# Mutating a nanobody against archaeal elongation factor 1-beta

The target was archaeal elongation factor 1-beta: MARVIVTLKVMPSDPSVDLDKISKEAEKIISDFEGTIMENTKQPIGFGLVALHIKFNMDENKGSTDPIEDLIKQAEGVESVEVIAISRAFG

The starting nanobody, numbered sequentially rather than by an antibody scheme, was: EVQLLESGGGLVQAGDSLRLSCAASGRISSTYIIGWFRQAPGKEREFVAAIMRKTGYTYYADSVKGRFTISRDNAKNTVYLQMNSLKPEDTAIYYCAALALVRSPNGYPAGQTIYWGQGTQVTVSS

This is the structural model for those sequences.
């Protein structure tokens, strides 16, 4: 059985955004696509900004992560969403 | 890689204005933020102002709000810092900085880094 492990970096639009709200919305979107959250951390990135790094896994046969990225990108206060790591988990 | 070239520093009197420029070149599309930091003698480097590349959103350290304005000219890949009502405590080396996504040889993003310019001295005499 093969799963993909994906790490997303979610960049805020400015330092005043509610990062906890963005975090919860992103996790719900991932779960709605049957992803399993492995890690969700706040990562200071300089310039007074903090990004979210969200690591999750999903069945490789459930298709692309593009819909997940697109939905998170539409959330209030999100500047960008990027895949910063992707790998396969061997069973 | 991103290269940053600052200009516009100098010696001025309190109350004067000065405009710094930061010309960016290289893999500019990978940058997320461009901005300015400064370091006064005997102090830690501190944030001054930033502009988000995509949205143009700007924000400032409290100590410079209302006096400094960051702006950009996307056609020239240049970011400006307009410094008005300068005070002696603004004396520092001013660094242009860019937060950029670093990619691995495989094409996947490998993280981020901050590229720094060489710095330009601003001295404000009383």
């Amino acid at each position: 059985m093969a799963r993909v492990i994906v790490t997303l970096k979610v960049m805020p639009s400015d330092p005043s955004v509610d990062l906890d709200k963005i975090s919860k919305e992103a996790e719900k979107i991932i779960s709605d696509f049957e992803g399993t959250i492995m890690e969700n951390t706040k990562q200071p990135i300089g310039f007074g900004l903090v990004a979210l790094h969200i690591k999750f896994n999903m069945d490789e046969n459930k298709g692309s992560t593009d819909p997940i990225e697109d939905l998170i990108k539409q959330a209030e206060g999100v500047e960008s969403v990027e895949v910063i790591a992707i790998s396969r988990a061997f069973g | 890689e991103v290269q940053l070239l600052e200009s516009g520093g100098g010696l001025v009197q309190a109350g004067d204005s000065l405009r710094l420029s930061c010309a960016a070149s290289g893999r500019i599309s990978s940058t997320y933020i461009i901005g300015w930091f400064r370091q006064a003698p005997g102090k830690e480097r501190e944030f001054v102002a930033a502009i988000m590349r995509k949205t143009g959103y700007t924000y400032y350290a409290d100590s410079v709000k209302g006096r400094f304005t960051i702006s950009r000219d996307n056609a020239k890949n240049t970011v400006y810092l307009q410094m008005n009502s300068l005070k002696p405590e603004d004396t520092a080396i001013y660094y242009c900085a860019a937060l950029a996504l670093v990619r691995s040889p495989n094409g996947y993003p490998a993280g981020q880094t901050i590229y720094w310019g060489q710095g330009t001295q601003v001295t404000v005499s009383s």

Every structure and every change in binding here came from computational prediction, not from measurement.

1. We begin with Y108F in CDR3, where the binder's tyrosine rested against target Ile86. The predicted verdict was that it made little difference, so the starting design remained the incumbent. Phenylalanine kept the Ile86 contact, suggesting that the hydroxyl contributed little.

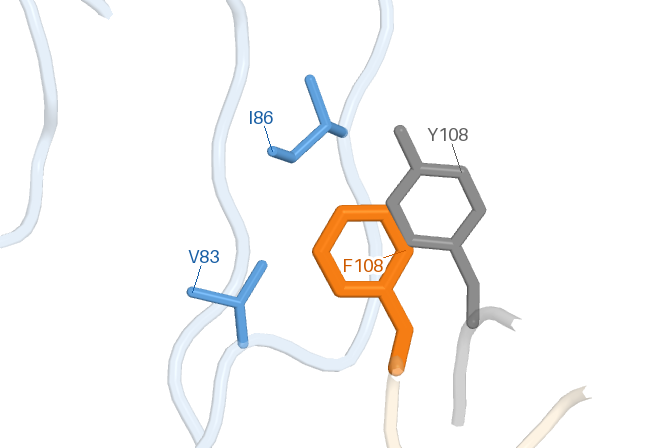
Y108F near target Val83 and Ile86, with the old side chain gray, the new one orange and target residues blue. In every panel, a dashed line is a polar contact in that particular model; the description keeps to bonds found in a majority of the models.

2. Next came A97F, at a CDR3 alanine touching target Phe47. This candidate was expected to bind far less avidly than the incumbent and was dropped. No reliable pose emerged. Several binder side chains already surrounded target Phe47, probably leaving no room for another ring.

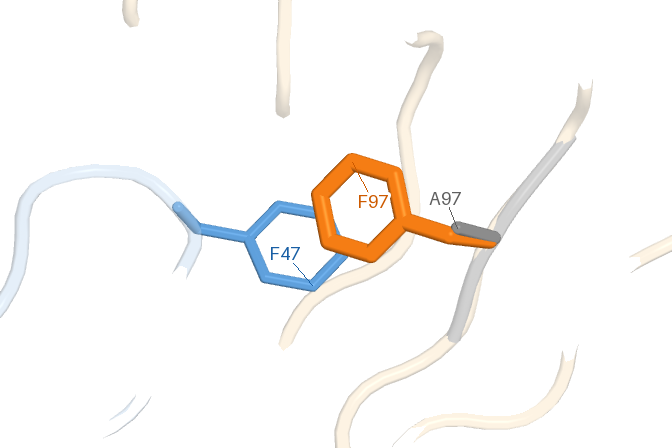
A97F laid onto the earlier pose, beside target Phe47.

3. This candidate paired Y57K in CDR2 with Y108R in CDR3, replacing tyrosines that touched target Asp14 and Ile86, respectively. With both built in, the nanobody was predicted to be a tighter partner, and it became the incumbent. The pose shifted, with Lys57 forming a salt bridge to target Asp14 and Arg108 bridging to Asp66 and Glu69 on a target helix. Positive charges plausibly suited these acidic patches, though neither mutation could be credited alone.

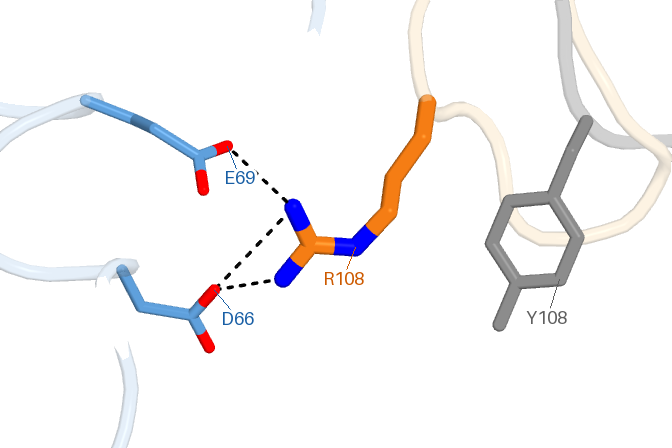
Y108R with target Asp66 and Glu69, the old binder laid onto the new pose.

4. In CDR3, L101Y changed a leucine that grazed target Met11 and Glu79, and R108H changed the arginine paired with target Asp66 and Glu69. The computed affinity trailed that of the incumbent, and the complex could not be placed with confidence. Histidine, shorter and mostly neutral, probably could not sustain those salt bridges, although the bulkier tyrosine may also have mattered.

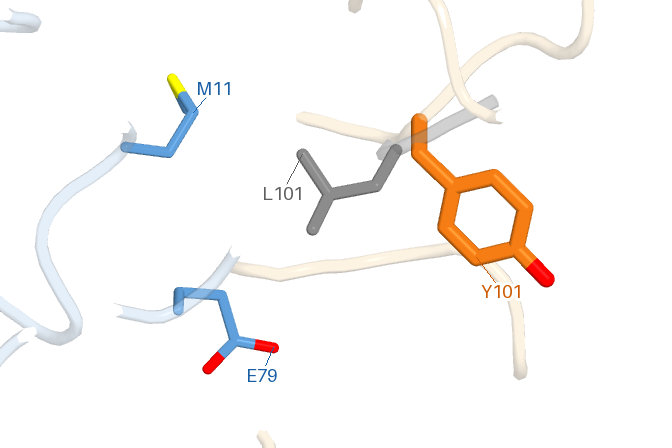
L101Y laid onto the earlier pose, near target Met11 and Glu79.

5. T58P altered a CDR2 threonine with no lasting target contact. For predicted binding it was beneficial, and it was carried forward. Proline made no steady contact either, but neighboring Tyr59 traded its contacts with target Asp14 for packing and a hydrogen bond to the backbone of target Phe47, while Lys57 settled against Asp14. Proline restricts the backbone, so it may have helped position its neighbors.

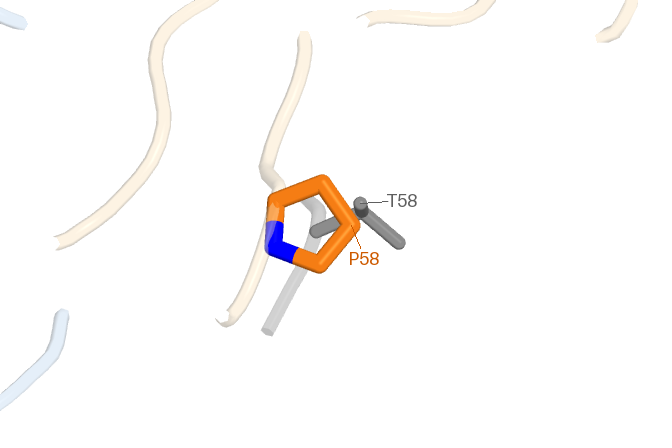
T58P, with no target residue close enough to be drawn.

6. P109G replaced a CDR3 proline lying against target Val81 and Glu82. The model judged it severely detrimental, and the proline stayed. No dependable pose was found. Glycine removes the ring and frees the backbone, which could have cost both packing and the loop shape presenting Arg108.

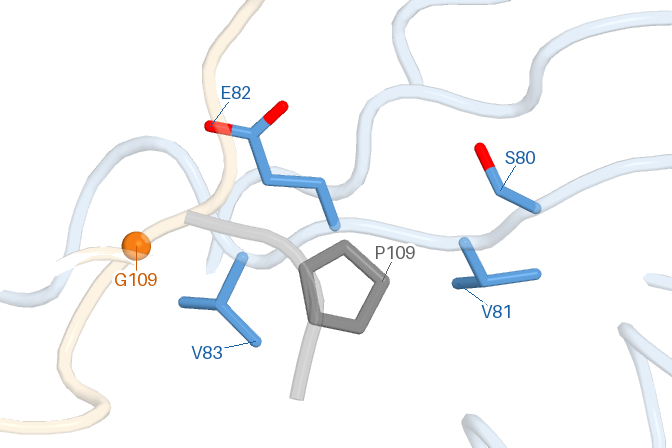
P109G laid onto the earlier pose, with target Ser80, Val81, Glu82 and Val83.

7. K54R in CDR2 came with R108Y in CDR3. Lys54 had a salt bridge to target Glu79, and Arg108 had bridges to target Asp66, Glu69 and Asp70. The candidate was expected to bind less avidly than the incumbent. In a shifted pose, Arg54 hydrogen-bonded to the backbone of target Val78 and Glu79, while Tyr108 only brushed target Ile84. The new hydrogen bonds apparently did not repay the salt bridges lost at both positions.

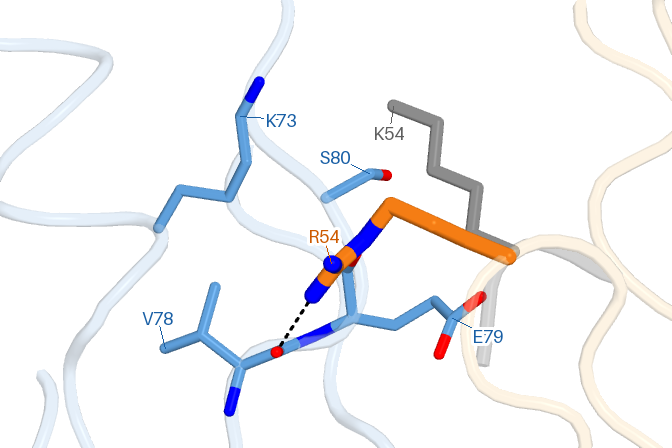
K54R with target Lys73, Val78, Glu79 and Ser80, the old binder laid onto the new pose.

8. K57H changed the CDR2 lysine that paired with target Asp14 and hydrogen-bonded to Ser16, while P109Q changed the CDR3 proline on target Val81 and Glu82. Together they made a looser predicted partner and were set aside. His57 touched Asp14 without a salt bridge. Gln109 gained hydrogen bonds to target Lys9 and Glu82, but Arg108 lost its bridges to target Glu69 and Asp70. Weaker charge pairing in either loop could have been responsible.

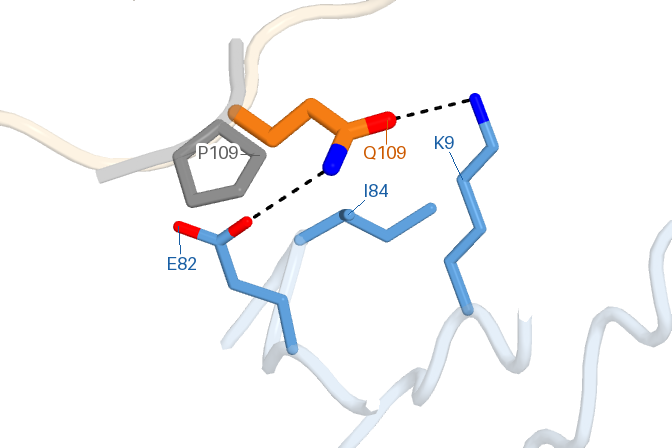
P109Q with target Lys9, Glu82 and Ile84, the old binder laid onto the new pose.

9. K57R alone exchanged that same lysine, which reached target Asp14 and Ser16. The modelled affinity fell short of the incumbent's. Arginine kept the Asp14 salt bridge but lacked the Ser16 hydrogen bond, suggesting that side-chain shape mattered here as well as charge.

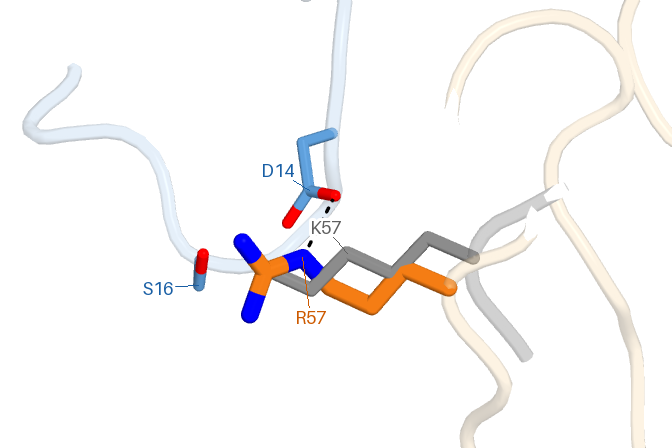
K57R beside target Asp14 and Ser16.

10. Y32R replaced a CDR1 tyrosine that lay against target Met11, Leu49 and Glu79 and hydrogen-bonded to the backbone of Pro12. For predicted binding it was very harmful, and the tyrosine was retained. The pose was too uncertain to read. Despite the nearby glutamate, this partly hydrophobic site probably suited a ring better than a charge.

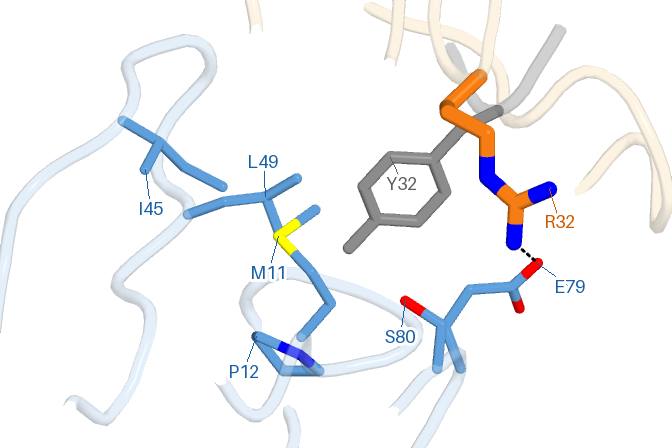
Y32R among target Met11, Pro12, Ile45, Leu49, Glu79 and Ser80.

11. G35L in CDR1 accompanied Y59H in CDR2. Gly35 scarcely reached target Phe47, whereas Tyr59 covered target Pro15, Phe47, Gly48 and Leu49 and hydrogen-bonded to the backbone there. The computed verdict was strongly detrimental, with no trustworthy pose. Leucine may have crowded target Phe47, histidine may have lost the tyrosine's reach, or both.

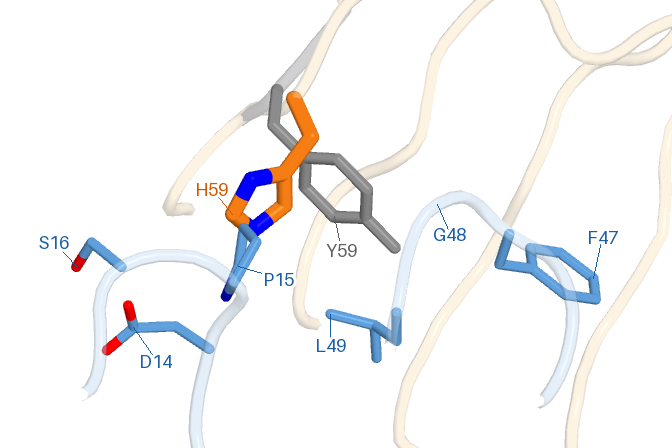
Y59H laid onto the earlier pose, with target Asp14, Pro15, Ser16, Phe47, Gly48 and Leu49.

12. L99I changed a CDR3 leucine resting on target Phe47. The candidate was predicted to bind less avidly than the incumbent. Isoleucine still touched that ring, but Lys57 lost its salt bridge to target Asp14, and Tyr59 switched its hydrogen bond from target Phe47 to Asp14. Branching nearer the backbone may have altered how the nanobody sat.

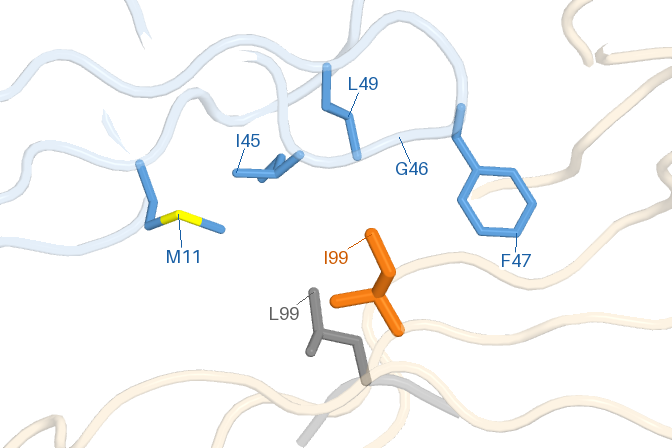
L99I with target Met11, Ile45, Gly46, Phe47 and Leu49.

13. A110V enlarged a CDR3 alanine that just reached target Glu82. With valine built in, the nanobody was modelled as a looser partner, so alanine stayed. Valine remained at the margin, while neighboring Pro109 lost its contact with target Val81, perhaps because the added bulk nudged the loop.

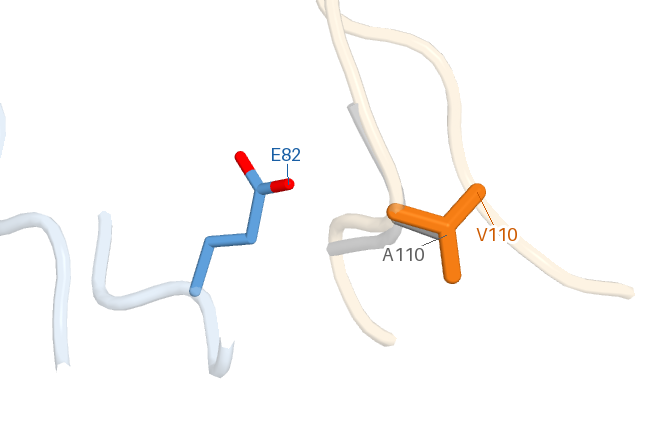
A110V beside target Glu82.

14. M52F replaced a CDR2 methionine lying across target Asp14, Pro15 and Leu49. Its predicted affinity exceeded the incumbent's, and it took over. Phenylalanine kept those contacts and added target Ser13, although binder Tyr32 lost touch with Leu49. A broad, rigid ring probably covered this target loop better than a flexible chain.

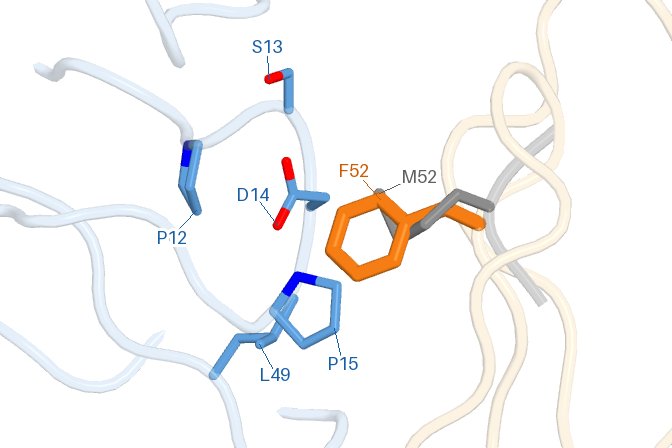
M52F with target Pro12, Ser13, Asp14, Pro15 and Leu49.

15. G35F in CDR1 was combined with L101I in CDR3. The glycine had skimmed target Phe47, and the leucine target Met11, Glu79 and Ser80. For computed binding the pair was highly damaging, and it gave no reliable pose. As with G35L, crowding around target Phe47 was plausible, but neither mutation of Gly35 was tested alone.

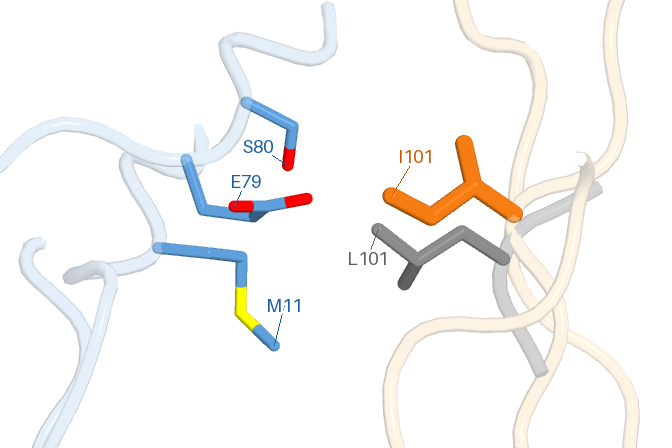
L101I near target Met11, Glu79 and Ser80.

16. T55S removed a methyl group from a CDR2 threonine at the fringe of target Ser13 and Asp14. The predicted verdict was detrimental, and the incumbent stood. Serine grazed the same residues, so the contacts did not explain the loss.

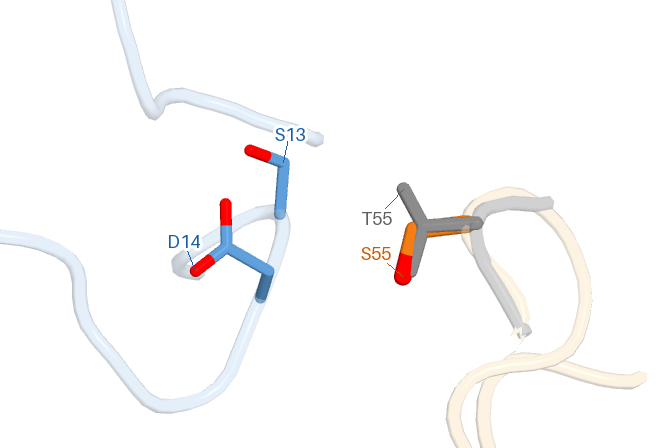
T55S near target Ser13 and Asp14.

17. L99I was tried again, now with Phe52 present and the CDR3 leucine still against target Phe47. This candidate was expected to bind far less avidly than the incumbent. Isoleucine kept its contact, but binder Ile114 lost its hold on the same ring. In both backgrounds, the change in branching seemed to disturb other residues' contacts.

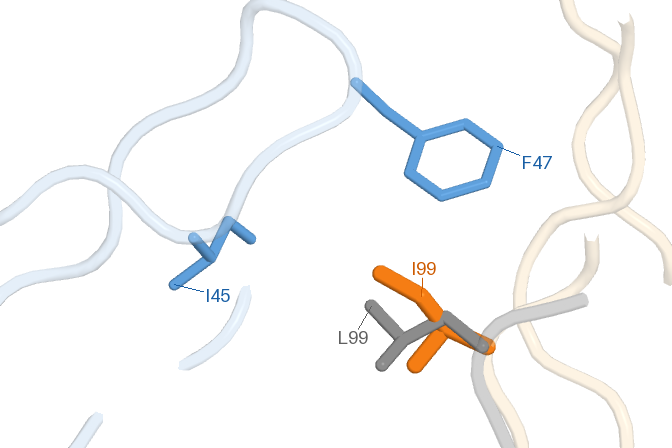
L99I beside target Ile45 and Phe47.

The best design overall was candidate 14, which carried M52F, Y57K, T58P and Y108R. It had a confidently modelled interface and was predicted to bind far better than the starting nanobody.

Its sequence was: EVQLLESGGGLVQAGDSLRLSCAASGRISSTYIIGWFRQAPGKEREFVAAIFRKTGKPYYADSVKGRFTISRDNAKNTVYLQMNSLKPEDTAIYYCAALALVRSPNGRPAGQTIYWGQGTQVTVSS

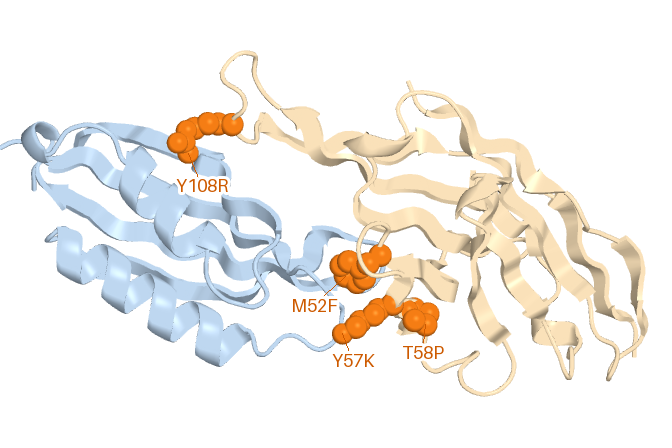
The final complex, with the target pale blue, the binder pale orange and the side chains that differ from the start as orange spheres.

So what did this target want? The predictions favored a hydrophobic cradle for its Phe47, built from binder Ile33, Phe37, Phe47, Tyr59, Ala97, Leu99 and Ile114. Along the target stretch from Met11 to Pro15 they favored aromatic rings at binder positions 32, 52 and 59, with both tyrosines also hydrogen-bonding to the target backbone.

Around that core, they favored positive charges facing acidic residues: binder Lys54 at target Glu79, Lys57 at Asp14, and Arg108 at Asp66, Glu69 and Asp70. Binder Gly111 and Gln112 added hydrogen bonds to target Glu82 and Lys9, and prolines at binder positions 58 and 109 probably held the loops in shape.

On the binder, the predictions argued against bulk at 97 and 110, and less certainly at 35, and against arginine at 32 or glycine at 109. Even the conservative swaps K57R, L99I and T55S weakened predicted binding, so similar chemistry was no guarantee of a similar fit.